# Mutating a minibinder against a DUF922 protein

The target was a DUF922 domain-containing protein from the Chryseobacterium group: MKYKLTIIIFFITFFSYSQTIEWKPDFKLQKKDFQGKIPDNTIDHAGTAYNIGYETISNSIWTGRMKIRTYAIFDKSLSWLNEAFYTDDLLNHEQKHFDIAQVFAYKLQNLINKEIKNSEDFSLKFSSLNKLIGDECLSFQEKYDTETDHGTILEVQKKYDKIIEELLKENSNTKD

The starting minibinder had 63 residues: EPLSEEEIVARLESLAREAADALRRGDDKALGKALARMIEAAPGKLRIYEQGNPLFVYYTPPD

Predicted starting complex, target first:
């Protein structure tokens, strides 16, 4: 069981945000990116701390229009990997947790593009859209781990590898 | 009278605390309002994500 203290980390800097990695096409996580402490009493061999982040692209004072970009984030300091159990298959399994988060970042982006034009729309709608997508992401992530047995059932893992690749393509915003 | 960078940061920190409190309570309406106010108050770029209950806010002032 994990519990988390609520910590507000507020960076007012011109220097690096090096504790997180933004998802990119063709980027592959490496062992060195898993910098977190292995949790006490875990039976797991790795843990991926992913999230869906957002940032403003533009905030026009001329029109009040607001454009928001979403993307999956990997937190290096909260992600961990037990090197005693390392295999390339383990790393691939963890990569797919990050890739799934990006599928849902694309889904959130599509909803934002449709529903949120300005600050008032954001204030009224964003949190519920983000929660809906976050809950759907969590459900998919849990099913993924359950069916692959945390990546140890390689035939099922390979099926998910293809499913996730297709979902990334289908949900990208190239057709906006 | 534009706000100084210190005043902007203080405002953003206050709003980030409101957002984090709303997140902990599960008050989505309060969360949305606090986040919208942060975006409106920030002349630079905000990057925001949630990790479990913690809310992470990165602010980059404009050049």
């Amino acid at each position: 069981m994990k519990y988390k203290l609520t910590i507000i980390i507020f960076f007012i800097t011109f220097f690096s945000y090096s504790q997180t990695i933004e998802w990119k096409p063709d980027f592959k996580l490496q062992k060195k990116d898993f910098q977190g402490k292995i949790p006490d009493n875990t039976i797991d061999h790795a843990g991926t701390a992913y999230n869906i982040g957002y940032e403003t692209i533009s905030n026009s004072i001329w029109t009040g229009r607001m454009k928001i970009r979403t993307y999956a984030i990997f937190d290096k300091s909260l992600s961990w990997l037990n090197e005693a159990f390392y295999t390339d298959d383990l790393l691939n399994h963890e990569q797919k947790h990050f890739d799934i988060a990006q599928v849902f970042a694309y889904k959130l982006q599509n909803l934002i593009n449709k529903e949120i034009k300005n600050s008032e729309d954001f204030s009224l709608k964003f949190s519920s859209l983000n929660k809906l997508i976050g809950d759907e992401c969590l459900s998919f992530q849990e099913k993924y781990d359950t069916e692959t047995d945390h990546g140890t059932i390689l035939e099922v893992q390979k099926k998910y590898d293809k499913i996730i690749e297709e979902l990334l393509k289908e949900n990208s915003n190239t057709k906006d | 009278e534009p706000l100084s960078e210190e005043e902007i940061v203080a405002r953003l920190e206050s709003l980030a605390r409101e957002a984090a409190d709303a997140l902990r309570r599960g008050d989505d309406k309060a969360l949305g309002k606090a986040l919208a106010r942060m975006i409106e108050a920030a002349p630079g770029k905000l990057r925001i994500y949630e990790q479990g209950n913690p809310l992470f806010v990165y602010y980059t002032p404009p050049d």

Let's begin with the site. The binder's second helix lay against a target helix bearing S119, F122, S123, F126 and S127. Its first strand ran alongside the target strand around N51, Y54 and E55, while its second strand paired with the backbone of target I9.

Each variant was made from the best design so far, which I'll call the parent sequence. Every structure, and every gain, loss or tie, was computed rather than measured.

## 1. D28L+Y59W

In the binder's second helix, D28 hydrogen-bonded through its backbone to target S127. Y59, in the second strand, had no steady partner.

The variant ranked better and became the parent sequence. L28 rested against target S127, S128 and K131, whereas W59 only grazed target T6. Leucine may have suited the hydrocarbon stretch of the lysine side chain, though this pair alone could not tell us which mutation helped.

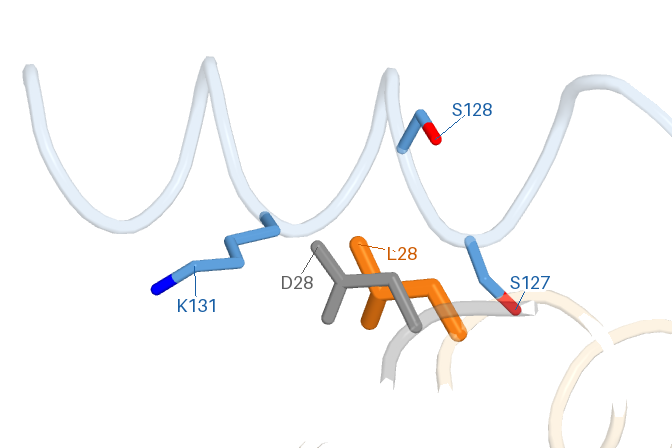
D28L beside target S127, S128 and K131, with the old side chain gray, the new one orange and target residues blue. Each close-up shows one of several predicted models, with close polar atoms joined by dashes; the text follows the consensus of the predictions, so the two can differ.

## 2. K29E+E50P

Binder K29, in the second helix, brushed target S123, and the backbone of E50, in the first strand, hydrogen-bonded to target N51.

Predicted binding was far weaker, and the binder could not be placed reliably. My suspect is proline, which lacks an amide hydrogen and fits poorly into a paired strand, but the charge reversal at 29 may have contributed.

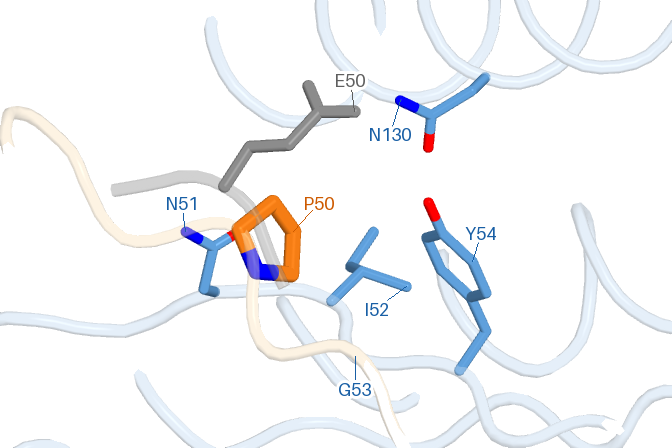
E50P with target N51, I52, G53, Y54 and N130.

## 3. P54T+Y58F

Both mutations fell in the binder's second strand, where P54 leaned on target I12 and Y58 on target T6 and Y17.

This was a better predicted binder, and both were carried forward. T54 had no lasting contact, while F58 met target I8. Elsewhere, the backbone of binder I39 gained a hydrogen bond to target N59 and binder E40 settled against target S119, but hydrogen bonds to target N51 and Y71 disappeared. Such a mixed exchange offered no clear explanation.

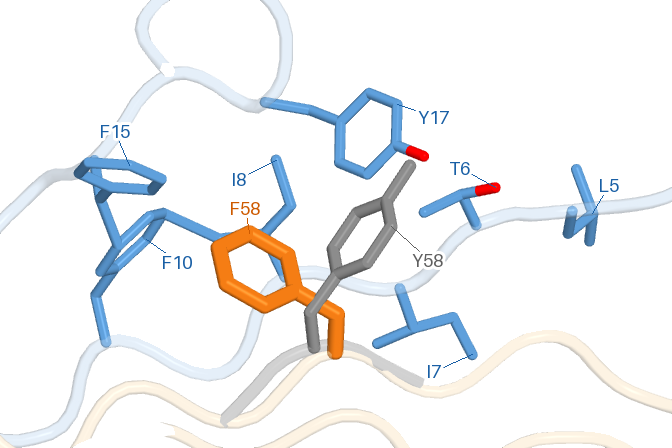
Y58F among target residues including T6, I8, F10 and Y17.

## 4. E13W+L28E

E13, in the binder's first helix, lay against target F11, and binder L28 against target S127 and K131.

The pair ranked worse. W13 reached target I8 and I9, and E28 hydrogen-bonded to target S128, while binder F58 lost its contact with target I8. Notice that the glutamate formed no salt bridge with target K131. Giving up leucine's nonpolar contact may have been costly, or the tryptophan may have displaced F58.

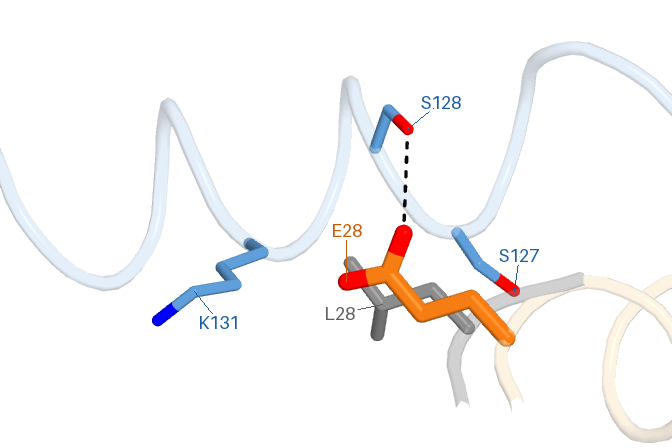
L28E with target S127, S128 and K131.

## 5. E40Y+L46K

Binder E40, in the second helix, touched and hydrogen-bonded to target S119. In the first strand, L46 held target T56 through backbone hydrogen bonds.

Predicted affinity was far lower, with no dependable model of the complex to inspect. A bulky ring at 40 or a charge at 46 could have disturbed how the helix and strand sat together.

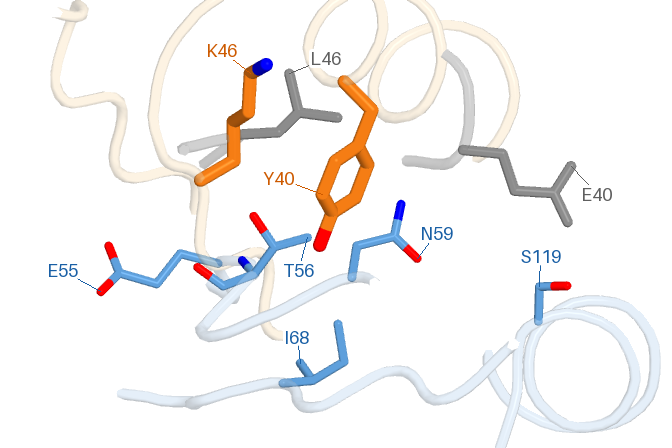
E40Y+L46K laid onto the parent's pose, with target E55, T56, N59, I68 and S119.

## 6. E40N+L46N

Here the same binder residues, E40 facing target S119 and L46 paired with target T56, both became the small, polar asparagine.

This variant ranked far worse too, and its placement was uncertain. Both pairs had removed the glutamate and made position 46 polar. Perhaps leucine supported the fold that presented its backbone to the target, but the two losses could not be separated.

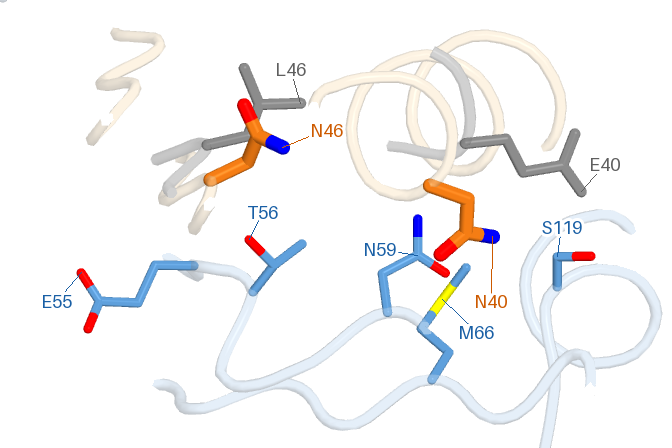
E40N+L46N overlaid on the parent's pose, with target E55, T56, N59, M66 and S119.

## 7. I48M

In the binder's first strand, I48 paired with the backbone of target Y54 and also pressed against that residue.

The mutation was predicted to be beneficial and joined the parent sequence. M48 kept both interactions, and binder E50 gained a hydrogen bond to target Y54. With a single mutation we can assign the credit. Plausibly, the flexible, unbranched methionine accommodated the tyrosine better.

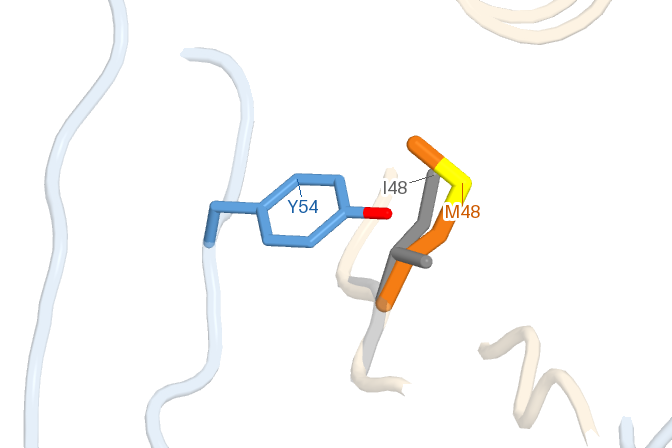
I48M beside target Y54.

## 8. E13Q

In the current parent sequence, first-helix residue E13 made only glancing contact with target I7.

The change was predicted to be neutral and was not kept. Q13 sat more closely against target I7, and binder F58 picked up target Y17. Apparently neither these contacts nor the charge at 13 mattered much.

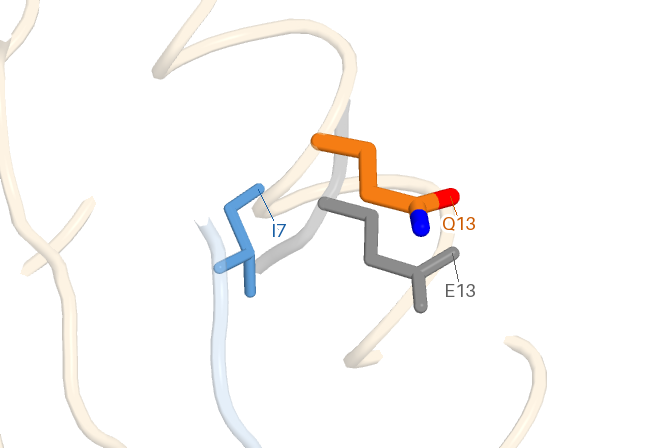
E13Q beside target I7.

## 9. G32Q+F56Y

The backbone of G32, in the binder's second helix, hydrogen-bonded to target S127. F56, in its second strand, rested on target T6.

The result was a far poorer predicted binder, without a trustworthy binding arrangement. Glycine lets helices approach closely, so glutamine may have wedged them apart, although the added hydroxyl at 56 could not be ruled out.

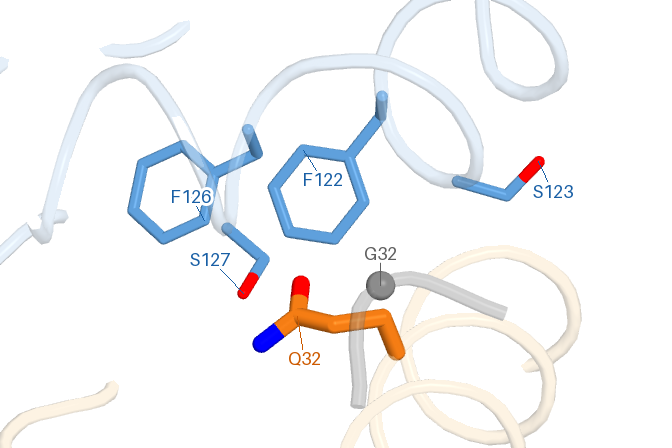
G32Q with target F122, S123, F126 and S127.

## 10. L31E+L55F

Binder L31, in the second helix, lay against target S127, while L55, in the second strand, skimmed target T6 and Y54.

Predicted binding was weaker. E31 hydrogen-bonded to target S127, F55 only brushed target T6 and I7, and binder E50 lost its bond to target Y54. One possibility is that the new hydrogen bond did not repay the cost of partly burying a charge.

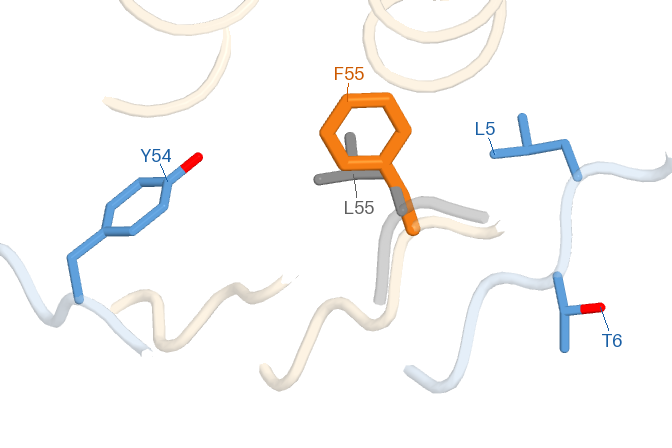
L55F with target L5, T6 and Y54.

## 11. L35G+R47A

From the binder's second helix, L35 nestled against target F122 and F126. From its first strand, R47 lay along target E55.

Together the mutations were predicted to be strongly deleterious. G35 hardly reached target F122, and neighbouring binder A36 lost that contact, while A47 still touched target E55. Glycine probably left the aromatic patch uncovered and loosened the helix, but removing a positive charge beside a glutamate may also have hurt.

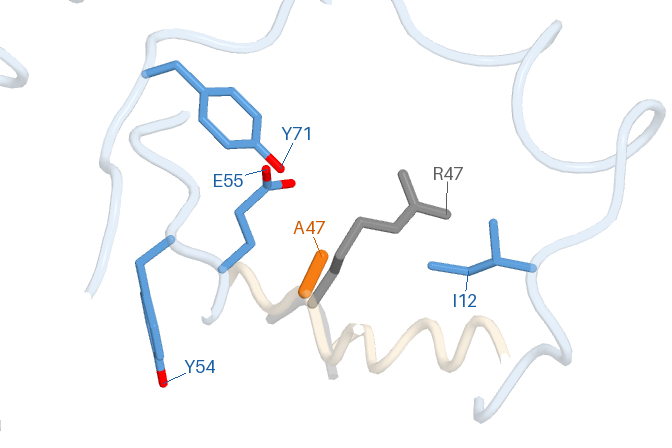
R47A with target I12, Y54, E55 and Y71.

## 12. K29L+L46F

Binder K29 was just within reach of target S123, and binder L46 made its backbone hydrogen bonds to target T56.

The variant ranked worse. L29 found target L124, and F46 kept the backbone pairing with target T56 but lost a further bond to it. Binder I39, A42 and G44 engaged target S58, while binder E50 let go of target Y54. The larger ring may have shifted the strand; new contacts were no guarantee of improvement.

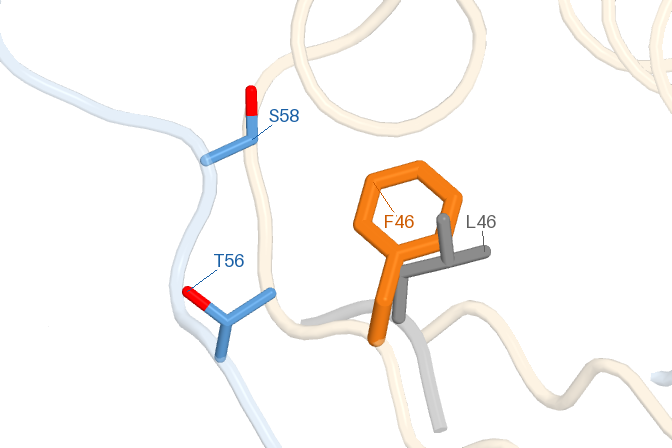
L46F with target T56 and S58.

## 13. K29R

This mutation preserved the positive charge of binder K29, which lightly touched target S123.

Predicted affinity was about the same, so the parent sequence stayed. R29 made the same faint contact, and binder F58 lost target I8. That fitted a peripheral position where either basic side chain would serve.

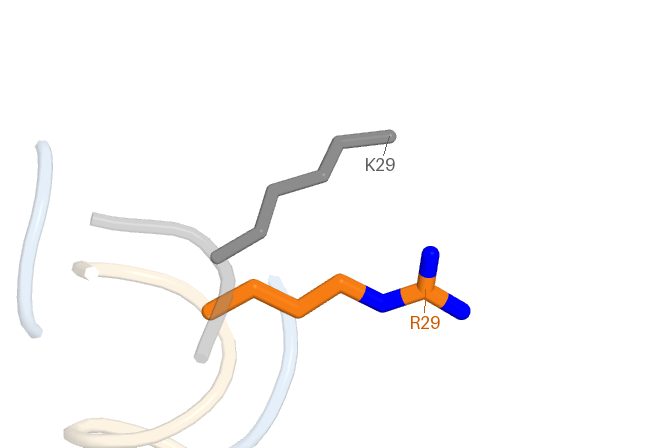
K29R, with no target residue near enough to be drawn.

## 14. K33N+A36W

Along the binder's second helix, K33 grazed target S123, and A36 sat against target F122 and S123.

This was a poorer predicted binder. N33 remained marginal, while W36 spread over target I61, M66, S119 and F122. Meanwhile, binder E40 lost its hydrogen bond to target S119, and binder L46 lost one to target T56. I would infer that the tryptophan made room for itself at its neighbours' expense, though it was not tested alone.

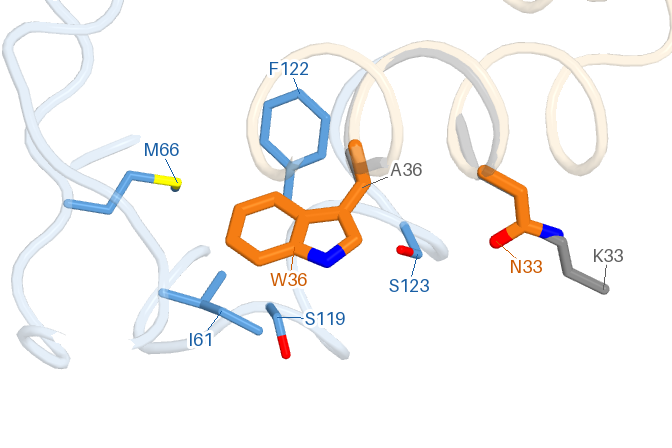
K33N+A36W with target I61, M66, S119, F122 and S123.

## 15. R24G+L55F

R24, in the binder's first helix, leaned on target Y3. Binder L55 had only slight contact with target T6 and Y54.

Predicted affinity was lower. G24 nearly lost target Y3, and F55 merely skimmed target K4 through I7 and Y54. Binder R47 gained contacts with target T20 and Y71, and binder E50 traded its bond to target Y54 for a backbone bond to target N51. Glycine may have weakened the helix, but L55F had now appeared in two poorer variants and could have shared the blame.

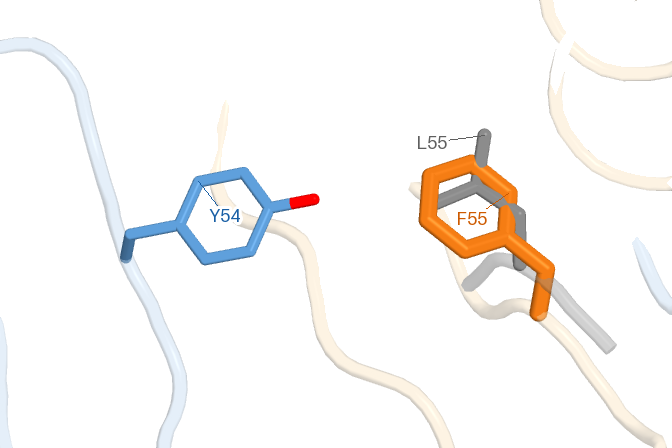
L55F beside target Y54.

## 16. Q51R+F58Y

Q51, in the binder's first strand, loosely approached target N51, D75 and L78. Binder F58 paired with the backbone of target I8 and lay against target I8 and F10.

Predicted binding was stronger, and this became the parent sequence. R51 stretched across target A49, N51 and L78, hydrogen-bonding to N51 and the backbone of target Y50. Y58 only brushed target Y17 and T20. Arginine's long chain and polar tip seemed the likelier cause, since position 58 had changed in both directions in improved variants, but it was not isolated.

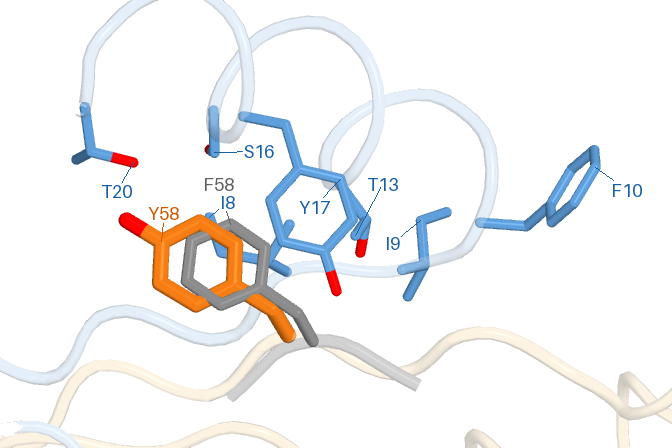
F58Y among target residues including I8, F10, Y17 and T20.

## 17. L28S

Back in the second helix, binder L28 still rested on target S127 and K131.

Serine was predicted to be deleterious. It scarcely reached target S127 and S128, and binder E50 lost its bond to target Y54. New contacts with target I8, F10 and F11 did not compensate. This single mutation supported what aspartate and glutamate had suggested: position 28 probably benefited from a sizeable nonpolar side chain.

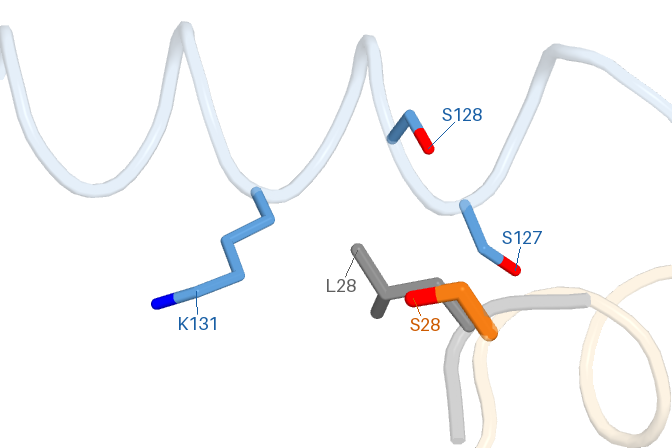
L28S with target S127, S128 and K131.

## 18. I39Y+R51M

Second-helix residue I39 fitted among target T56, M66 and F122. Binder R51 lay across target A49, N51 and L78, with hydrogen bonds to target Y50 and N51.

The variant ranked worse and was dropped. Y39 kept isoleucine's neighbours, added target Y54, E55 and I68, and hydrogen-bonded to target N59 and the backbone of Y54. M51 touched target A49 and Y50 without arginine's hydrogen bonds, and binder V57 lost its pairing with target I8. Either those lost bonds or crowding by tyrosine could have been responsible.

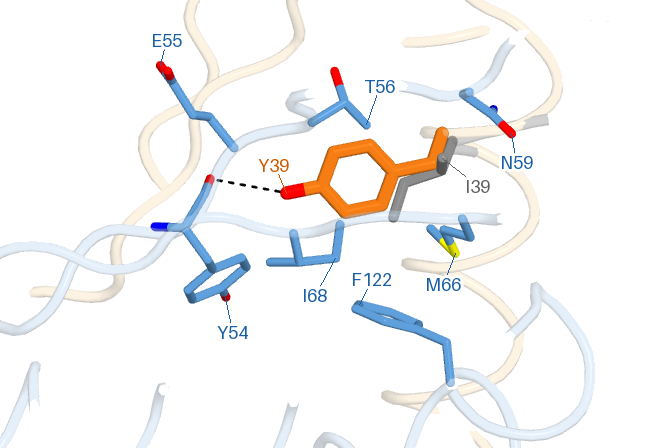
I39Y with target Y54, E55, T56, N59, M66, I68 and F122.

## What the target wanted from a binder

The best design was variant 16, which carried D28L+I48M+Q51R+P54T+Y59W, with position 58 back at tyrosine: EPLSEEEIVARLESLAREAADALRRGDLKALGKALARMIEAAPGKLRMYERGNTLFVYWTPPD

It ranked far better than the start, and its interface was predicted with confidence.

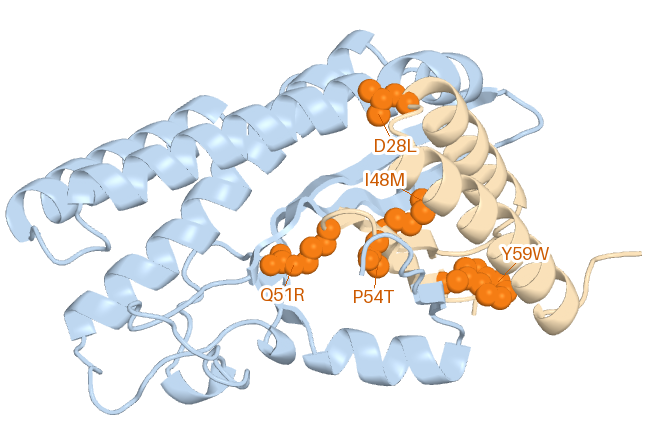
The whole final complex, with the target pale blue, the binder pale orange and side chains that differ from the start as orange spheres.

So what should you take away? On the binder's second helix, the predictions favored leucine at 28, against target S127 and K131, over a small polar or acidic residue. With less certainty, because those mutations came in pairs, they favored nonpolar L31 against target S127, L35 and I39 around target F122, small residues at 32 and 36, and E40 hydrogen-bonding to target S119.

On the first strand, they favored intact backbone pairing with target T56 and Y54, through leucine at 46 and, on direct evidence, methionine at 48. Around that pairing, the preferred design placed R47 by target E55 and Y71, Y49 against target N51 and I73, E50 within bonding reach of target Y54, and a long hydrogen-bond donor at 51. The second strand added backbone pairing between V57 and target I8, while conservative changes at binder positions 13 and 29 made little difference.

The predictions disfavored variants that put proline in the first strand, polar residues at 46, glycine in place of a contacting helix side chain, or bulk where the helices met closely. They favored a snug, largely nonpolar helix face beside a well-paired strand, and extra contacts alone were not enough.